User: The target is a STAS domain-containing protein from Oleispira: MSEGHQVECGERMTIEKVESLYSQLESALLEHGKIELIADRVQQCDTASLQLIVNLLKASKQQGHSVIWIKPSQAIINVAELLGLIEPLELTQHIVR

The starting antibody Fv, with heavy (HC) and light (LC) chains each numbered sequentially, is: VH: EVQLLESGGGLVQPGGSLRLSCAASGFTFSDYPFSWVRQAPGKGLEWVSAILKNPSDTYYADSVKGRFTISRDNSKNTLYLQMNSLRAEDTAVYYCAKHDPNSSYWGQGTLVTVSS VL: DIQMTQSPSSLSASVGDRVTITCRASQSVIPVQNWYQQKPGKAPKLLIYAADWLASGVPSRFSGSGSGTDFTLTISSLQPEDFATYYCQQILSPSSRTFGQGTKVEIK

This is the structural model for those sequences.
């Protein structure tokens, strides 16, 4: 069984913060095989940061690894809906109706 | 079945105002964000405005900002576009569009003509 | 602000042909990129979203690819119902959304 490695997304998922975190996420994915993105406090995100997460998800699947969301905030869901990224980000089960 | 029906288009003079409506049925209206997209006769598509599930979360193209107001009434399952200070370049067919995770649903459009 | 250039602006093709349409953006950012189909007198229909995701109900002969500034829509074997105008769209933010000028695909 893979053991999840938890990564805290903080309050801002912007390109500046995600870029610095992205290389850490790639390394952690190679080391642990599973990453859990703790995203309950995210208040702001941008298109570029979400596209980097899409790329991380694609890379993880190609390597047989996994990246999952833990409590993604409504801010993430709202932006993902407007950008058409719900399914590429694997957020479908997190949509509150 | 998802249905979106625009209305309120017509002929209006420059500087005038018009309100478009988009009546929705076949789904839970309050669960989805919407956009208005327009197409001038013989021309391509231009995004105009969007509104999230929270009616206060609105977005506008620069070309309409300050003149157009998007709104929604979840109790009436209706999306609106209030258009003020209309110009000739606002002449277009206006479509409402529902944002789904893996699809888009559009109405048939309503024609707005701004002409003296 | 993104400016989009589709190539070609029009093309003629026969049923069964492989058709390729490209979309080039003026800026090298990480945009969300979509493709739409529109037939005369009808509303547009989403084909591809997020560069290479097939929209619900769209035939598998449609595919998207690309990244950065260059994106491609491919129709692997053109069918009679595919004669239409195709638009790319790039989204930099919720309020920065730009369509290309369109590519008309006509029967040869």
């Amino acid at each position: 069984m893979s053991e999840g490695h938890q990564v805290e997304c903080g309050e801002r998922m912007t390109i500046e913060k995600v870029e610095s975190l992205y290389s850490q996420l790639e390394s952690a994915l190679l080391e642990h095989g599973k990453i859990e993105l703790i995203a309950d406090r995210v208040q702001q995100c941008d298109t570029a940061s979400l596209q980097l997460i899409v790329n991380l998800l694609k890379a993880s699947k190609q390597q047989g690894h996994s990246v999952i969301w833990i409590k993604p905030s409504q801010a993430i869901i709202n932006v993902a809906e407007l950008l058409g990224l719900i399914e590429p980000l694997e957020l479908t089960q997190h949509i509150v109706r | 079945e998802v249905q979106l029906l625009e209305s309120g288009g017509g002929l209006v003079q420059p500087g005038g105002s018009l309100r478009l409506s988009c009546a929705a049925s076949g789904f839970t209206f309050s669960d989805y964000p919407f956009s208005w997209v327009r197409q001038a006769p013989g021309k391509g598509l231009e995004w105009v405005s969007a509104i999230l599930k929270n009616p206060s979360d609105t977005y506008y193209a620069d070309s309409v900002k300050g003149r157009f107001t998007i709104s929604r009434d979840n109790s009436k399952n209706t999306l609106y576009l209030q258009m003020n200070s209309l110009r000739a370049e606002d002449t277009a067919v206006y479509y409402c569009a529902k944002h789904d995770p893996n699809s888009s649903y559009w109405g048939q459009g309503t024609l707005v003509t701004v002409s003296s | 602000d993104i400016q989009m250039t589709q190539s070609p602006s029009s093309l003629s093709a026969s049923v069964g042909d492989r058709v390729t349409i490209t979309c080039r953006a003026s800026q090298s950012v990480i945009p969300v990129q979509n493709w739409y189909q529109q037939k005369p007198g009808k509303a547009p229909k989403l084909l591809i979203y997020a560069a290479d995701w097939l929209a619900s109900g769209v035939p598998s002969r449609f595919s998207g690819s690309g990244s950065g500034t260059d994106f491609t829509l491919t129709i692997s074997s053109l069918q009679p119902e595919d004669f239409a105008t195709y638009y790319c769209q790039q989204i930099l933010s919720p309020s920065s959304r730009t369509f290309g000028q369109g590519t008309k695909v006509e029967i040869k």

All structures and binding outcomes here are computed rather than measured.

If LC L92D goes into the binder in the first round, is the complex more or less stable?

Model: About equally stable, by prediction, so the starting design remains the parent. This CDR-L3 position hydrogen-bonds to target Thr47 through its backbone, which aspartate supplies just as leucine does.

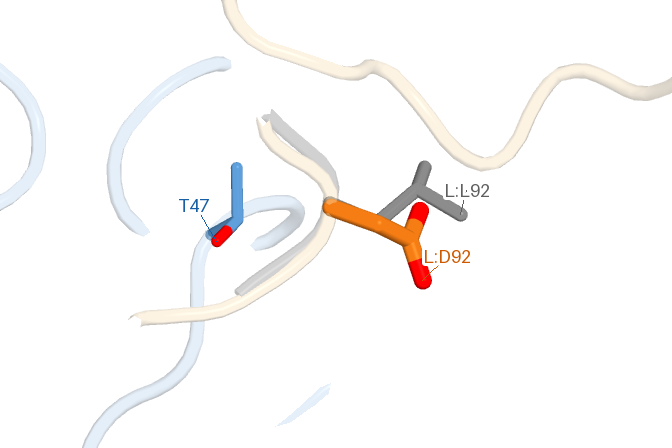
LC L92D beside target Thr47, with the old side chain gray, the new one orange and the target blue. Each close-up shows one of several predicted models, with close polar atoms joined by dashes; the discussion ignores those that don't recur across predictions.

User: How does LC A51T change the interaction with the target?

Model: It is predicted to strengthen it, and this design becomes the parent. Neither alanine nor threonine at this CDR-L2 position keeps a steady contact with the target, so the contacts don't explain the gain.

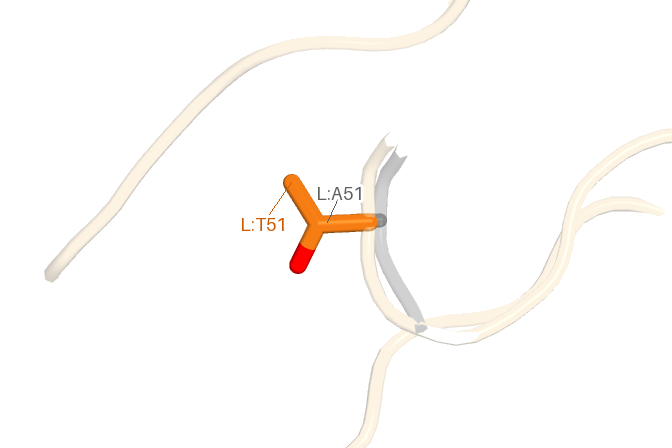
LC A51T, with no target residue near enough to draw.

User: Is LC S93W worth keeping for binding?

Model: No, predicted binding declines sharply. Ser93 in CDR-L3 only grazes target Thr47 and Leu83, whereas tryptophan lies against Val79, Leu82 and Leu83 and bonds to Thr47 through its backbone. Despite other gains, HC Tyr59 loses target Leu82 and HC Lys53 loses its bond to target Val96, suggesting that the bulky ring displaces useful contacts.

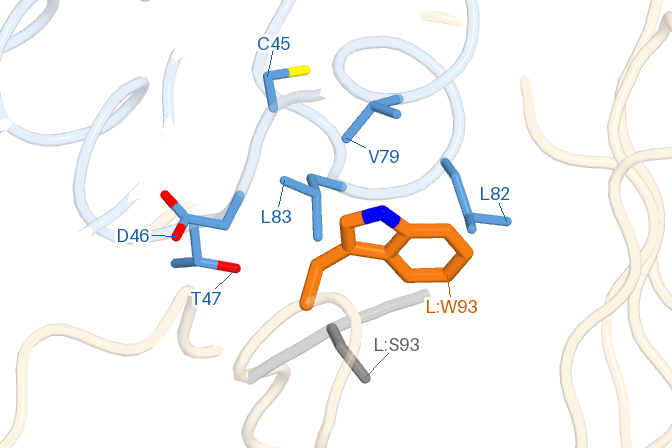
LC S93W among target Thr47, Val79, Leu82 and Leu83.

User: With LC L92M, is the complex more or less stable?

Model: About equally stable in the model, and the parent stays. Methionine preserves the backbone hydrogen bond to target Thr47. LC Ile30 loses contact with target Ala48, at no evident cost.

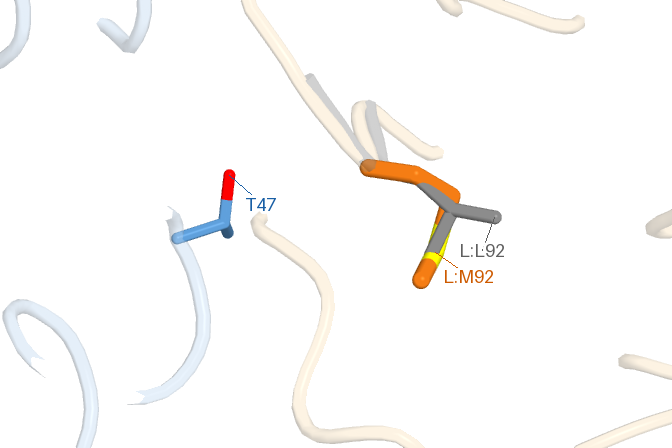
LC L92M beside target Thr47.

User: What does LC D52E do to the interaction?

Model: It likely doesn't change predicted binding, so Asp52 stays. Both acids form a salt bridge from CDR-L2 to target Lys58, which seems to accommodate either length.

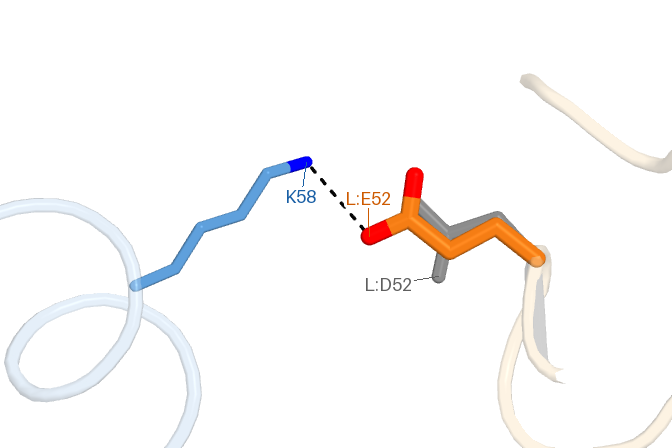
LC D52E beside target Lys58.

User: Is LC I30V worth adopting?

Model: Not especially; computed binding barely changes, and the parent stands. Valine is one carbon smaller, but it rests against target Ala48 and Gln51 from CDR-L1 just as isoleucine does.

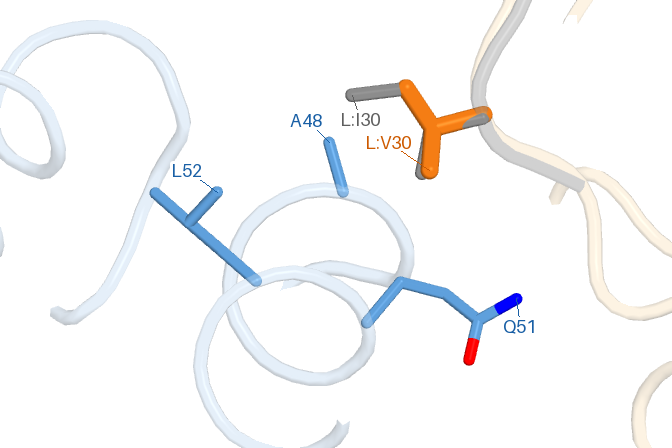
LC I30V with target Ala48, Gln51 and Leu52.

User: Does LC I91H make the complex more or less stable?

Model: Far less stable, by prediction, so it is dropped. Ile91 in CDR-L3 only brushes target Thr47 and Leu83, and the histidine variant cannot be placed reliably on the target. A polar ring may suit these leucine-rich surroundings poorly, but there are no dependable new contacts to confirm that.

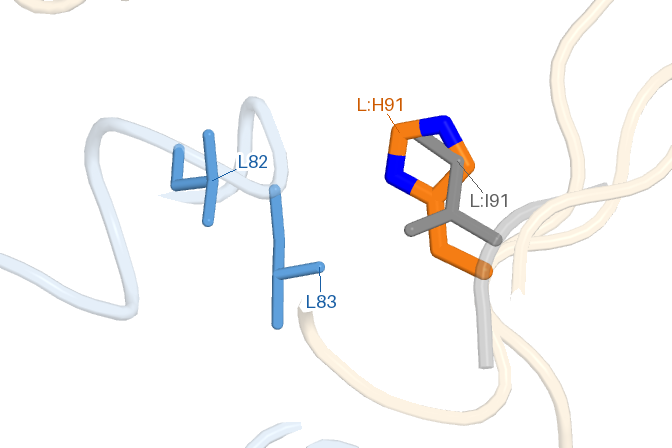
LC I91H with target Leu82 and Leu83.

User: How does LC Y49T affect the interaction?

Model: It is expected to weaken it, so Tyr49 stays. This framework tyrosine hydrogen-bonds to target Glu87 and leans on Pro88, while threonine only skims Leu83, Gly84 and Pro88, probably for lack of reach. LC Pro31 also loses its backbone bond to target Gln51.

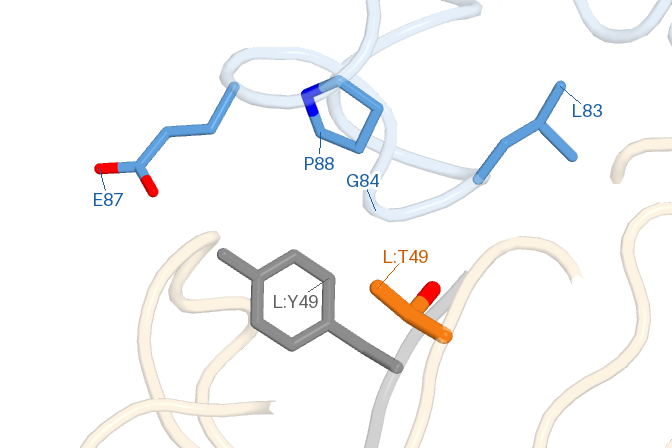
LC Y49T with target Leu83, Gly84, Glu87 and Pro88.

User: Is HC P101Y a mutation to keep?

Model: No, modelled binding falls steeply. Pro101 in CDR-H3 sits against target Ile86, and tyrosine extends that contact to Glu87, Thr92 and Ile95. However, HC Lys53 loses its bond to target Val96 and ends up near target Arg97, another positive charge. That repulsion, or the loss of proline's rigidity, may outweigh the added surface.

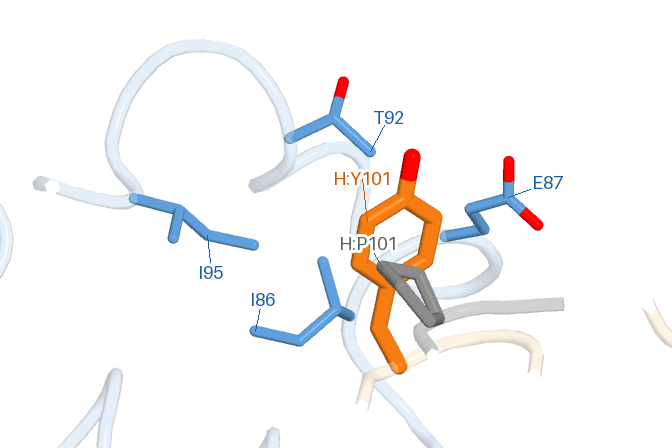
HC P101Y with target Ile86, Glu87, Thr92 and Ile95.

User: If HC P33K goes in, is the complex more or less stable?

Model: Much less stable in the prediction, and the parent is unchanged. Pro33 in CDR-H1 hardly reaches target Glu81, while lysine lies along it and bonds to its backbone. HC Lys53 gains a salt bridge to Glu81 too, though LC Pro31 loses its bond to target Gln51. These contacts don't explain so large a drop; proline may be holding the loop in shape.

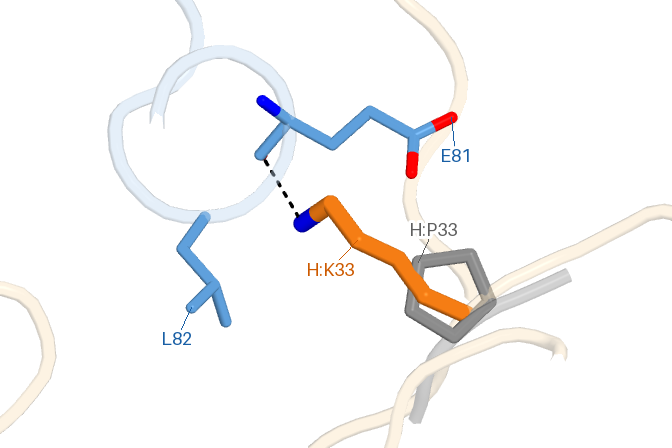
HC P33K with target Glu81 and Leu82.

User: How does LC V32A change the interaction?

Model: It is predicted to weaken it greatly, so it is set aside. Val32 in CDR-L1 nestles against target Gln51, Leu83 and Leu85. Alanine reaches only Leu85, and neighbouring LC Pro31 loses its bond to Gln51. A lone methyl group probably leaves this largely hydrophobic spot underfilled.

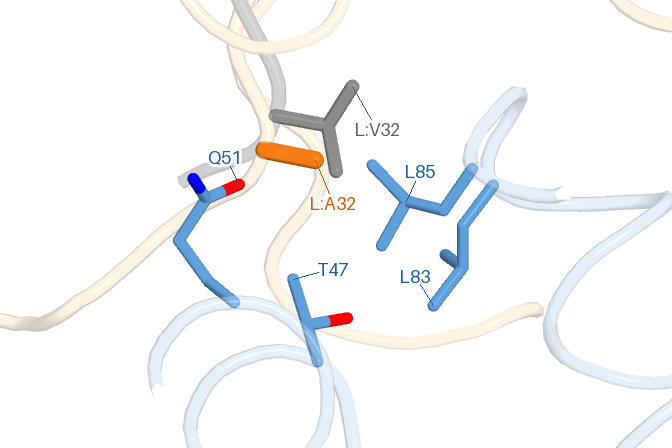
LC V32A with target Thr47, Gln51, Leu83 and Leu85.

User: At the same position, is LC V32F worth keeping?

Model: No, computed binding declines severely. Valine's contacts with target Gln51, Leu83 and Leu85 give way to a binding arrangement too uncertain to interpret. Together with the alanine round, this suggests a space sized for valine, with too little room for a ring.

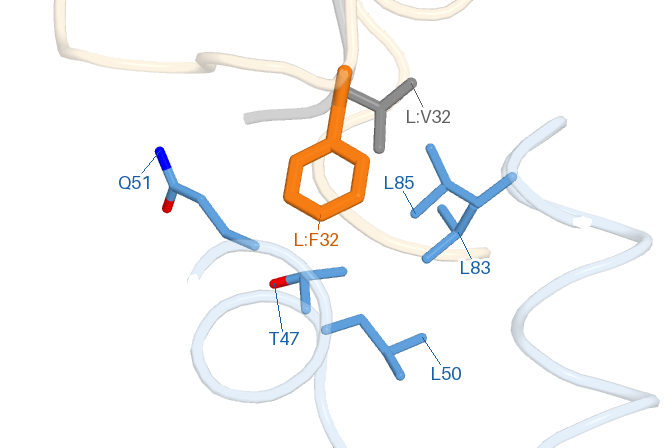
LC V32F with target Thr47, Leu50, Gln51, Leu83 and Leu85.

User: With LC R97W, is the complex more or less stable?

Model: More stable, by prediction, and the mutation joins LC A51T in the parent. The CDR-L3 arginine hydrogen-bonds to the backbone of target Leu82, whereas tryptophan presses against that residue, plausibly a better match for a leucine.

Shifts elsewhere may contribute: HC Pro33 also meets Leu82, and HC Asp31 and Tyr32 gain contacts with target Arg97, while hydrogen bonds to target Val96 and Gln51 are lost.

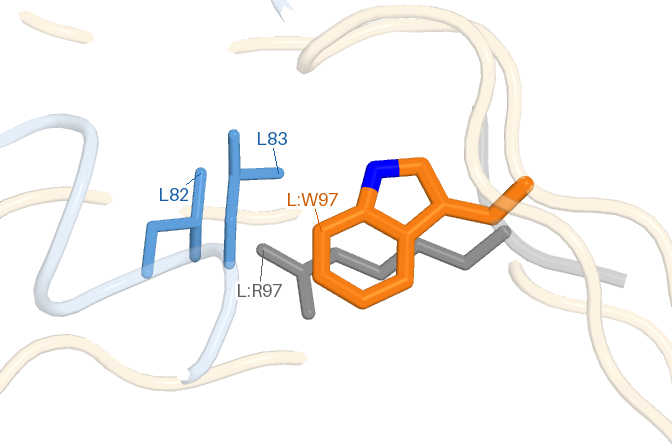
LC R97W with target Leu82 and Leu83.

User: What does LC L92V do to the interaction?

Model: It likely leaves modelled binding unchanged, so Leu92 stays. In this parent leucine only grazes target Thr47, as does valine. HC Ala50 and His99 slip off target Leu82 without apparent penalty.

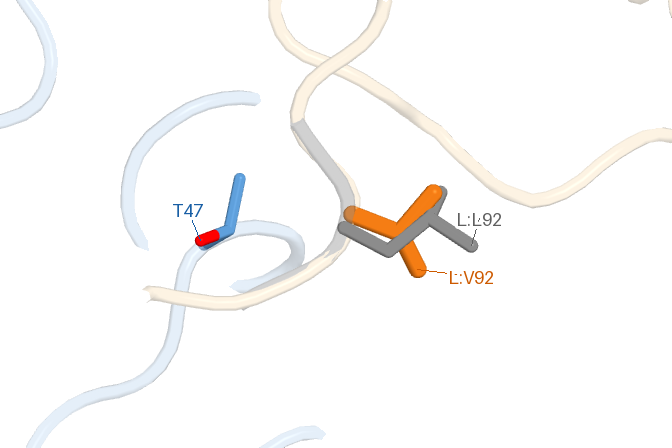
LC L92V beside target Thr47.

User: Is HC Y59S worth adopting?

Model: No, predicted binding drops a long way. Tyr59 in CDR-H2 rests on target Leu82, and serine makes no lasting contact. Nothing else is lost, which points to the ring's cover of that leucine as the important feature.

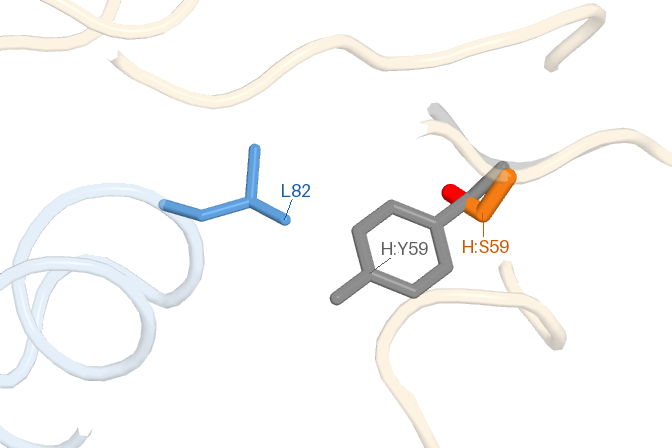
HC Y59S beside target Leu82.

User: Does HC L52G make the complex more or less stable?

Model: More stable in the model, so this becomes the parent. Leu52 in CDR-H2 touches target Leu82, while glycine has no steady contact. Elsewhere, HC Lys53 now meets target Glu81, HC Pro101 meets Gly84 and LC Pro94 meets Leu82, although HC Ala50 and His99 stop pressing on Leu82 and HC Tyr32 leaves target Arg97. Removing the side chain may let the surrounding loops settle more favorably.

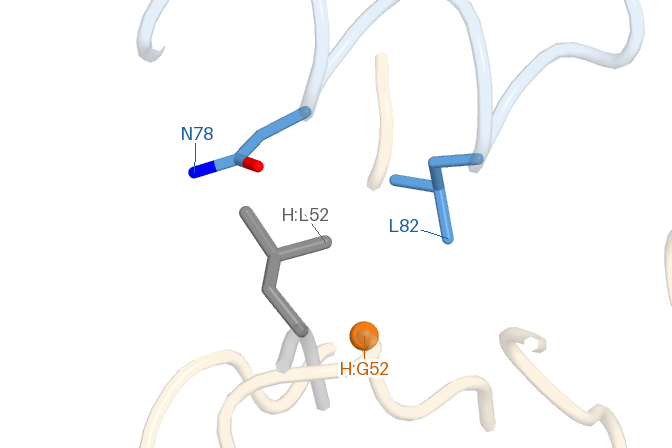
HC L52G with target Asn78 and Leu82.

User: Which design is best overall, and what does this target want from a binder?

Model: The best carries LC A51T, LC R97W and HC L52G. It is predicted to bind far better than the start, with a confidently modelled interface. Its sequence is: VH: EVQLLESGGGLVQPGGSLRLSCAASGFTFSDYPFSWVRQAPGKGLEWVSAIGKNPSDTYYADSVKGRFTISRDNSKNTLYLQMNSLRAEDTAVYYCAKHDPNSSYWGQGTLVTVSS VL: DIQMTQSPSSLSASVGDRVTITCRASQSVIPVQNWYQQKPGKAPKLLIYATDWLASGVPSRFSGSGSGTDFTLTISSLQPEDFATYYCQQILSPSSWTFGQGTKVEIK

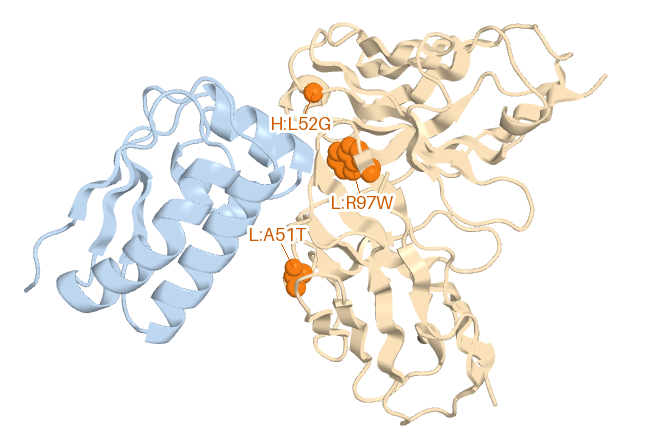
The whole final complex, with the target pale blue, the binder pale orange and the positions of LC A51T, LC R97W and HC L52G marked by orange spheres.

The predictions favor well-fitted hydrophobic cover for the target's helical Leu82, Leu83 and Leu85. That means aromatic rings at HC 59 and LC 97 against Leu82, and a valine-sized side chain at LC 32 against Leu85. Around this patch they favor tyrosine at LC 49 on target Pro88, prolines at HC 33 and HC 101, and isoleucine at LC 91. Either acid at LC 52 pairs with target Lys58. Glycine at HC 52 and threonine at LC 51 appear to help indirectly, while LC 92 tolerates every replacement tried and LC 30 accepts valine.

They disfavor shrinking HC Tyr59, LC Tyr49 or LC Val32, putting large rings at LC 32, LC 93 or HC 101, and placing histidine at LC 91 or lysine at HC 33. Extra contacts alone are a poor guide here: several mutations that add them lower predicted binding, while removing the HC Leu52 side chain raises it.